# Designing a minibinder for UPF0342 protein SAMN02745885_00410

The target is UPF0342 protein SAMN02745885_00410 from Carboxydocella, or possibly one domain of it.

Target sequence: MVNVYDKAYELARALKASPEFLSYTKIKEKLEKDKETWQRIVDFRQKQLEIQARQLQGQKIEEELSQLQNLFNLLAANRDIAEFFQAEYAFSRLMFDIQKIIGEAVGLDMDWEKQMKTGS

Starting minibinder: PTKREILRRGVKLPDELMELMKKIDKDEKKGEGITNKDLFEALYLLGIMQENPIVFYYKNEIKKE

Here is the predicted structure of the unmutated complex.
Amino acid sequence: MVNVYDKAYELARALKASPEFLSYTKIKEKLEKDKETWQRIVDFRQKQLEIQARQLQGQKIEEELSQLQNLFNLLAANRDIAEFFQAEYAFSRLMFDIQKIIGEAVGLDMDWEKQMKTGS
Amino acid sequence: PTKREILRRGVKLPDELMELMKKIDKDEKKGEGITNKDLFEALYLLGIMQENPIVFYYKNEIKKE
């Protein structure tokens, strides 16, 4: 009998050894040593979280999102910051893909939508 | 905006992200790098998906009284 938790720990180890995770942690550690640059990234992330919270509450955020994109472009002119965001995307993409694979395998990705249609 | 409108927005986000990921993949296969615009949008959408309460919106629908 397959032990699901054993497989989950195997996946976690594979994730920590993945090129995506290693690249992300390497550039993150480099940037953390540059306190001024790292603080700019932290401030950007904090502003992003504030805007996302307002969006999830249904507030209009188009102007703030445009300003955030402009700030992102300014930060990404720094080569190390651009590498950080690219590595963050690669690792976040990997995590998203894994969650999608699991959800599709067990049929969870569409269950809520199907149940909302069960009026007939 | 209502809770129904928020939930409707959450249901559409995976499609937007998947389309953007397809574009990024096509650009990279052509040897082109990811643009700042696409990178920002992808990171923004991924942030919403991973910490987005849409996963738990079913509970919020039950609690509306």
């Amino acid at each position: 009998m397959v032990n699901v938790y054993d497989k989950a720990y195997e996946l976690a180890r594979a994730l920590k050894a993945s090129p995506e995770f290693l690249s992300y942690t390497k550039i993150k550690e480099k940037l953390e040593k540059d306190k001024e640059t790292w603080q700019r990234i932290v401030d950007f992330r904090q502003k992003q979280l504030e805007i996302q919270a307002r969006q999830l509450q249904g507030q209009k955020i188009e102007e703030e999102l445009s300003q955030l994109q402009n700030l992102f472009n300014l930060l990404a002119a720094n080569r190390d910051i651009a590498e950080f965001f690219q590595a963050e995307y690669a690792f976040s993409r990997l995590m998203f893909d894994i969650q999608k694979i699991i959800g599709e395998a067990v049929g969870l990705d569409m269950d809520w939508e199907k149940q909302m249609k069960t009026g007939s | 905006p209502t809770k129904r409108e928020i939930l409707r927005r959450g249901v559409k986000l995976p499609d937007e992200l998947m389309e953007l990921m397809k574009k990024i993949d096509k650009d990279e296969k052509k040897g082109e790098g990811i643009t700042n615009k696409d990178l920002f949008e992808a990171l923004y959408l991924l942030g919403i998906m991973q910490e987005n309460p849409i996963v738990f919106y079913y509970k919020n629908e039950i609690k509306k009284e």

Every structure and binding effect described here is predicted by computer, not measured.

## Around the target's Y89, R93 and F96

Step 1. What happens when the starting binder takes M21Y, D25Q and N52M? M21 rests against target R93 and F96, D25 forms a salt bridge with that same R93, and N52 touches target L56.

Prediction: Binding is reduced, so the starting design remains the current lead. Y21 adds contact with target Y89, but Q25 cannot keep the salt bridge, M52 finds no steady partner, and the binder shifts. Losing the charge pair may matter, though the mutations' effects cannot be separated.

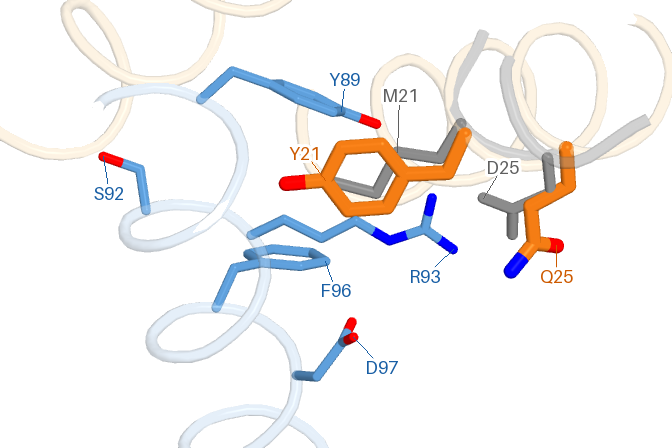
M21Y and D25Q near target Y89, R93 and F96, with old side chains gray, new ones orange and target residues blue. Dashes in these pictures mark polar contacts in a single prediction; the description keeps to bonds found in a majority of the models.

Step 2. How about M18W, E41K and L46A? Binder M18 lies against target F96 and K100, E41 has no steady contact, and L46 meets target Y89, S92 and F96.

Prediction: Affinity is essentially unchanged, and the mutations are set aside. W18 keeps the old partners, K41 stays unengaged, and A46 reaches only target F96. The binder shifts and makes new contacts with target Y89 and F72, which may offset the smaller side chain.

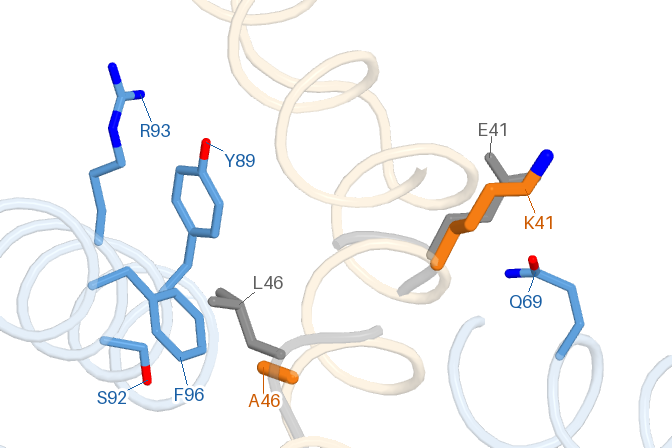
L46A and E41K with target Q69, Y89, S92, R93 and F96.

## The target's F72 patch and glutamine stretch

Step 3. What does N36F do? This asparagine on the binder's second helix only grazes target F72, N73 and A76.

Prediction: Binding is greatly reduced, and the current lead stands. The variant has no reliable docked arrangement, so its contacts cannot be read. A phenyl ring may simply be too bulky for this spot.

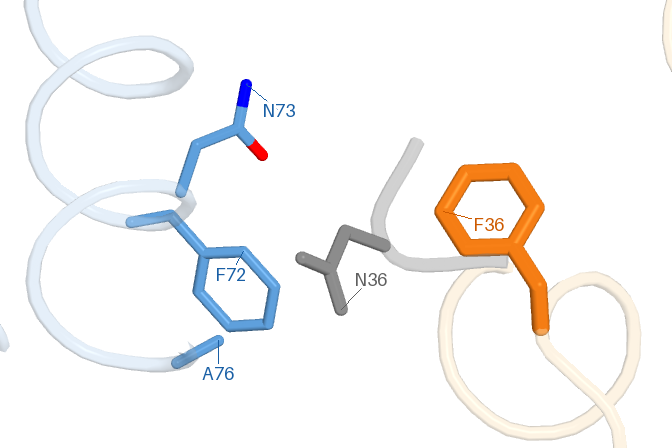
N36F, laid onto the earlier design's pose, beside target F72, N73 and A76.

Step 4. What follows from R9I and G47S? Binder R9 brushes target Q55 and G58, while G47 is only just in reach of target Q52.

Prediction: Affinity is higher, and this becomes the current lead. I9 still only skims target Q55, but S47 hydrogen-bonds to target R45, Q48 and Q52. A small hydroxyl suits these polar neighbors and is the likelier explanation, although neither mutation is tested alone.

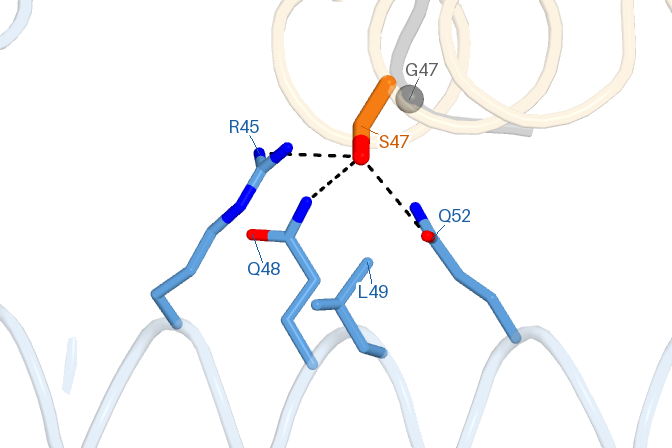
G47S among target R45, Q48, L49 and Q52.

Step 5. How does N36M fare? In the current lead, binder N36 sits against target F72.

Prediction: Binding is sharply reduced, so asparagine stays. Again the model cannot place the binder with confidence. Flexible methionine shares the fate of rigid phenylalanine, suggesting that this position has trouble with large hydrophobic side chains.

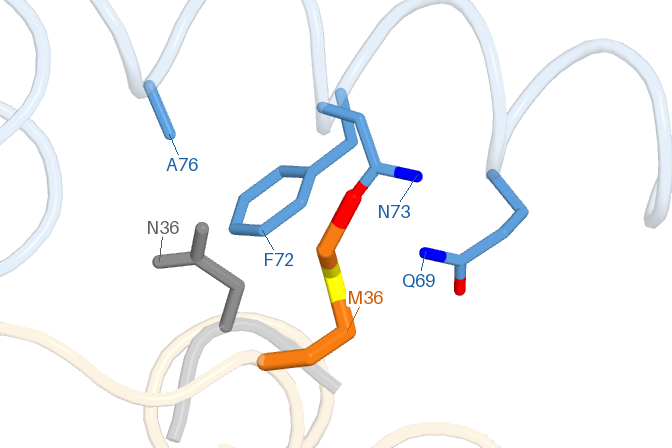
N36M beside target Q69, F72, N73 and A76.

Step 6. What about L39V with Y44W? Binder L39 nestles among target F72, F85, Q86 and Y89. Y44 lies along target Q48, I51, Q52, Q55, L65 and L68, with a hydrogen bond to Q55 and a backbone one to Q52.

Prediction: Affinity is lower, and the pair is dropped. The shorter V39 no longer reaches target Q86 or Y89. W44 keeps most of its neighbors but, lacking tyrosine's hydroxyl, loses target Q55. Either loss could account for the result.

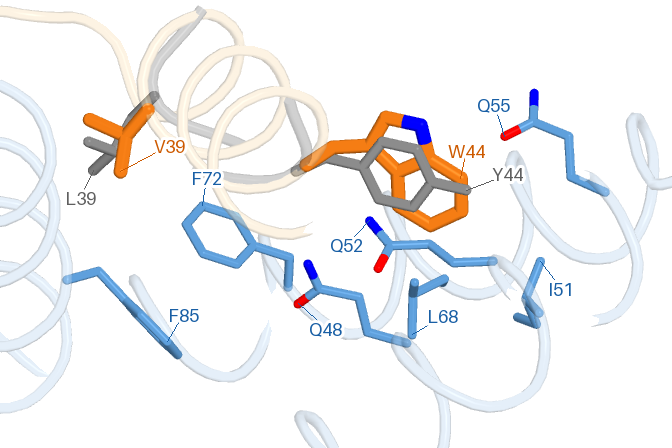
Y44W and L39V with target Q48, I51, Q52, Q55, L68, F72 and F85.

Step 7. What comes of I6Y, F40M and F56I? Binder I6 lightly touches target L56 and Q57, F40 fits among target F44, L65, L68, Q69 and F72, and F56 leans on target F96.

Prediction: Binding is reduced, leaving the current lead in place. Y6 and I56 make no steady contact, and M40 loses target L65. The binder shifts, and its E51 gives up a salt bridge to target R45. The original rings plausibly cover these hydrophobic surfaces better.

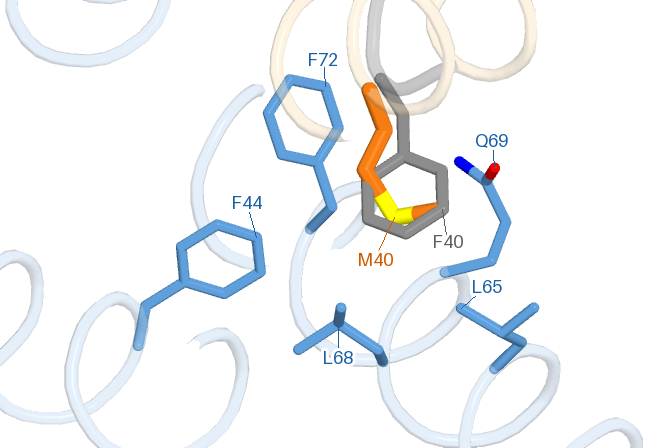
F40M among target F44, L65, L68, Q69 and F72.

## The binder's first helix

Step 8. What is the effect of P14M? This proline in the binder's first helix has no steady contact with the target.

Prediction: Binding is greatly improved, making this the current lead. M14 settles against target F96, while binder R4 and L7 reach target M110 and I9 meets target L56. Methionine offers the aromatic ring a pliable hydrophobic partner. Removing proline, which cannot donate a backbone hydrogen bond, may also help the helix sit better.

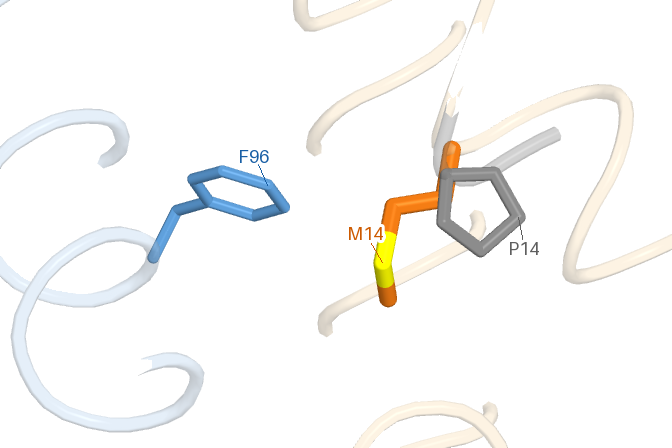
P14M next to target F96.

Step 9. What do T2S, G10L and E41M do together? Binder T2 and E41 have no steady partners, and G10 just grazes target L56.

Prediction: Affinity is about the same, and none is carried forward. S2 remains free, L10 rests on target L56, and M41 reaches target L65. However, binder R4 and L7 leave target M110, so gains and losses may cancel.

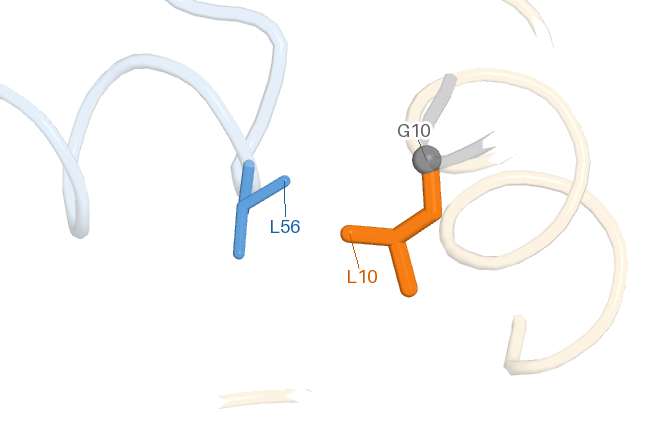
G10L next to target L56.

Step 10. What if T2S is paired with M21I? Binder T2 is unengaged, while M21 lies against target R93 and F96.

Prediction: Affinity is lower, so the current lead holds. S2 makes no contact and I21 keeps methionine's partners. Elsewhere, binder R4 and L7 lose target M110, and binder F56 loses target K100. Nothing at the mutated sites explains the drop.

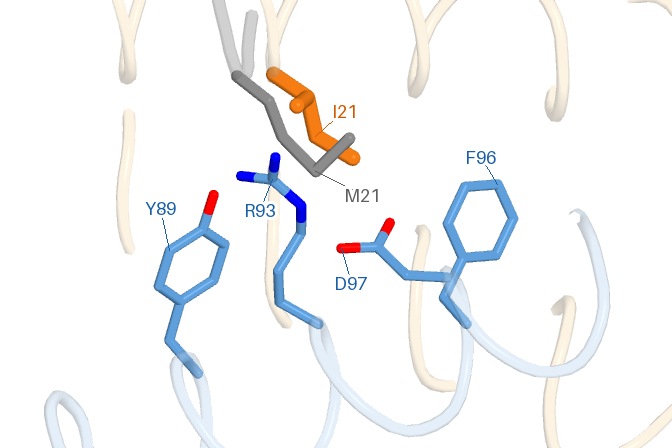
M21I with target Y89, R93, F96 and D97.

Step 11. And M21I alone? The binder's methionine again starts out against target R93 and F96.

Prediction: Binding is reduced, and the mutation is not kept. I21 touches the same residues, yet the contacts with target M110 made by binder R4 and L7 disappear. Isoleucine is enough to cause the decline in this background, perhaps because its branched shape subtly repositions the helix.

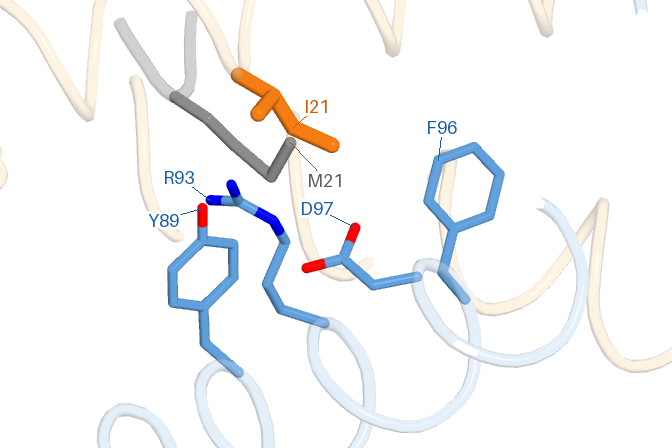
M21I beside target Y89, R93, F96 and D97.

## The hydrophobic face and its edges

Step 12. How do L7I, L46F and I48V play out? Binder L7 touches target M110, L46 sits among target Y89, S92, R93 and F96, and I48 meets target Q52 and L56.

Prediction: Affinity is much lower, and all are discarded. I7 loses its contact, while F46 and V48 keep their partners. Binder M18 also leaves target K100, and Y44 leaves target L68. A ring at position 46 might crowd the interface, but the contacts do not single out a cause.

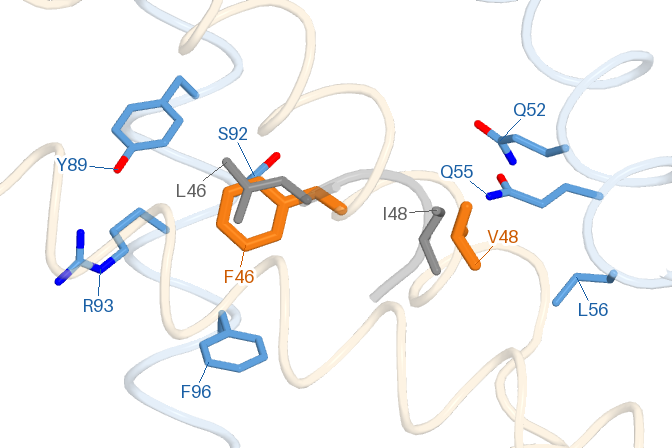
L46F and I48V with target Q52, Q55, L56, Y89, S92, R93 and F96.

Step 13. What happens with L43V and E61M? Binder L43 is surrounded by target F72, F85, E88 and Y89. E61 touches target D109 and M110, hydrogen-bonds to the M110 backbone, and lies near the like-charged D111.

Prediction: Binding is reduced, and the current lead stays. V43 reaches only target Y89, while M61 touches target M110 without the hydrogen bond. Valine is probably too short to fill the aromatic pocket, though the other mutation may contribute.

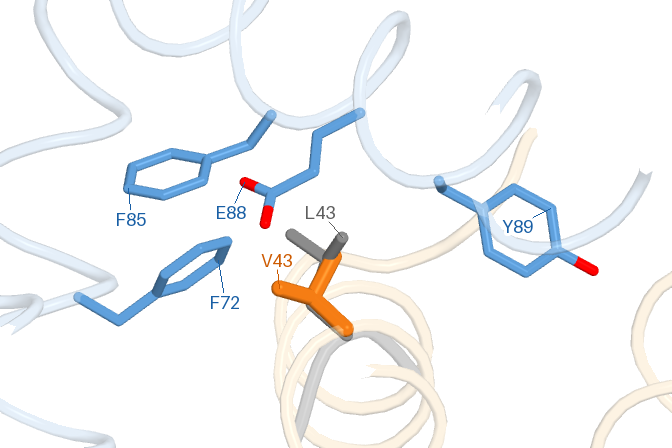
L43V with target F72, F85, E88 and Y89.

Step 14. What about G10L, M21I and K59Y together? Binder G10 skims target L56, M21 rests on target R93 and F96, and K59 sits near another positive charge, target K100.

Prediction: Binding is improved, and all three enter the current lead. L10 leans on target L56, I21 keeps the old partners, and Y59 has no steady contact. Since M21I alone lowers predicted affinity, the benefit presumably comes from added hydrophobic contact, relief of charge repulsion, or the way the mutations combine.

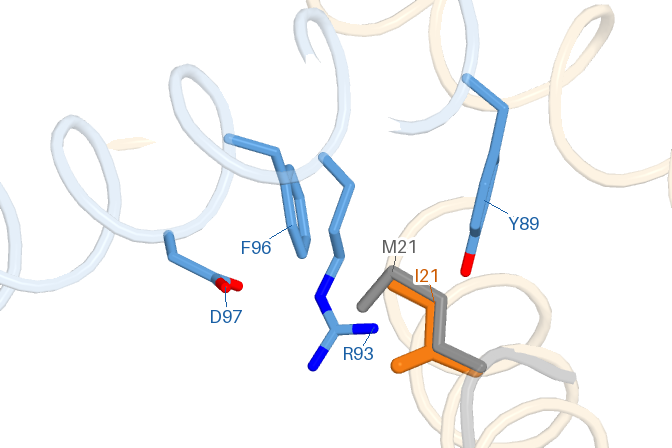
M21I alongside target Y89, R93, F96 and D97.

Step 15. What does N36T do? Binder N36 now makes only glancing contact with target Q69, F72, N73 and A76.

Prediction: Affinity is essentially unchanged, so asparagine remains. T36 fits against target F72 and N73. Set beside the phenylalanine and methionine variants, this suggests that the position accepts small polar side chains.

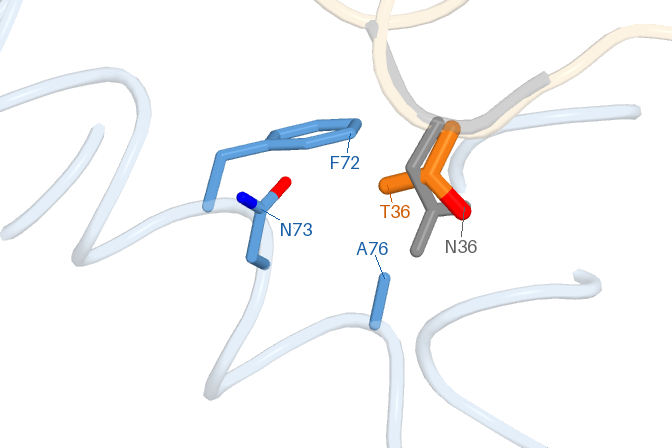
N36T beside target F72, N73 and A76.

## The binder's two ends

Step 16. How does E61S fare? Binder E61 touches target D109 and M110 and hydrogen-bonds to the M110 backbone.

Prediction: Binding is about the same, and the mutation is not adopted. S61 touches only target D109. The hydrogen bond appears dispensable, or its loss is balanced by removing a negative charge from an acidic loop. This makes L43V the likelier cause of the drop in step 13.

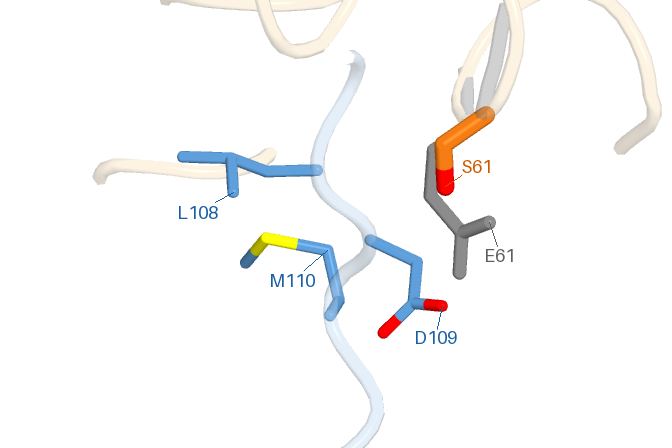
E61S near target L108, D109 and M110.

Step 17. What follows from P1F? The binder's opening proline touches target Q57.

Prediction: Affinity barely moves, and the current lead is retained. F1 spreads over target L56, Q57 and G58, and binder L7 regains target M110. Extra contact at a chain end may count for little because ends tend to be mobile.

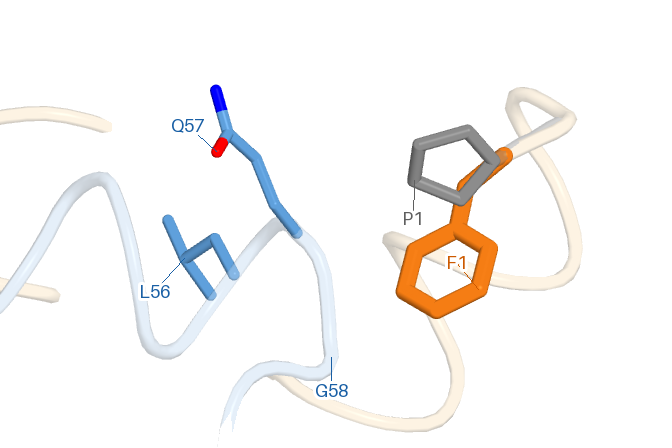
P1F with target L56, Q57 and G58.

Step 18. What comes of F56H and N60Y? Binder F56 lies against target F96, Q99 and K100, while N60 scarcely reaches target E104.

Prediction: Binding is effectively unchanged, and neither is kept. H56 preserves the ring's contacts, and Y60 rests against target E104 and hydrogen-bonds to it. Binder Q50 loses its hydrogen bond to target S92, possibly offsetting that gain.

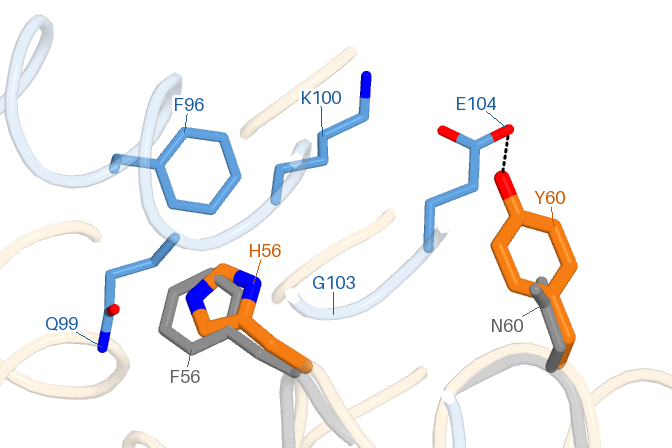
F56H and N60Y with target F96, Q99, K100, G103 and E104.

## What this target wants

The best design comes from step 14 and carries R9I, G10L, P14M, M21I, G47S and K59Y. Its interface is modelled with confidence, and its predicted affinity is much higher than the starting design's.

Final sequence: PTKREILRILVKLMDELMELIKKIDKDEKKGEGITNKDLFEALYLLSIMQENPIVFYYYNEIKKE

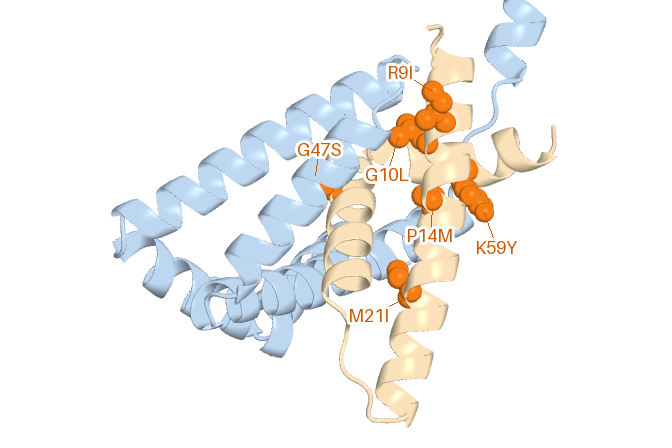
The final complex, with the target pale blue, the binder pale orange and side chains that differ from the start as orange spheres.

The predictions favor a broad hydrophobic face. Binder L39, F40 and L43 cover the target's aromatic patch around F72, with the leucines also reaching F85 and Y89. Binder M14, L17, M18, I21, L46 and F56 gather around target F96, and methionine in place of proline at 14 gives the clearest predicted gain. Binder I9 and L10 cover target L56, while Y57 and Y58 lie along the target loop around L108.

The favored designs also match polar groups: binder S47 hydrogen-bonds to target Q48 and Q52, Y44 to target Q55, and D25 pairs with target R93. Binder position 36 appears to need a small polar residue, while positions 1 and 61 look more forgiving.

The predictions argue most firmly against large hydrophobic residues at binder position 36. With less certainty, because these mutations come in groups, they also disfavor shortening L39 or L43, replacing F40 or Y44, enlarging L46, and giving up the D25 salt bridge.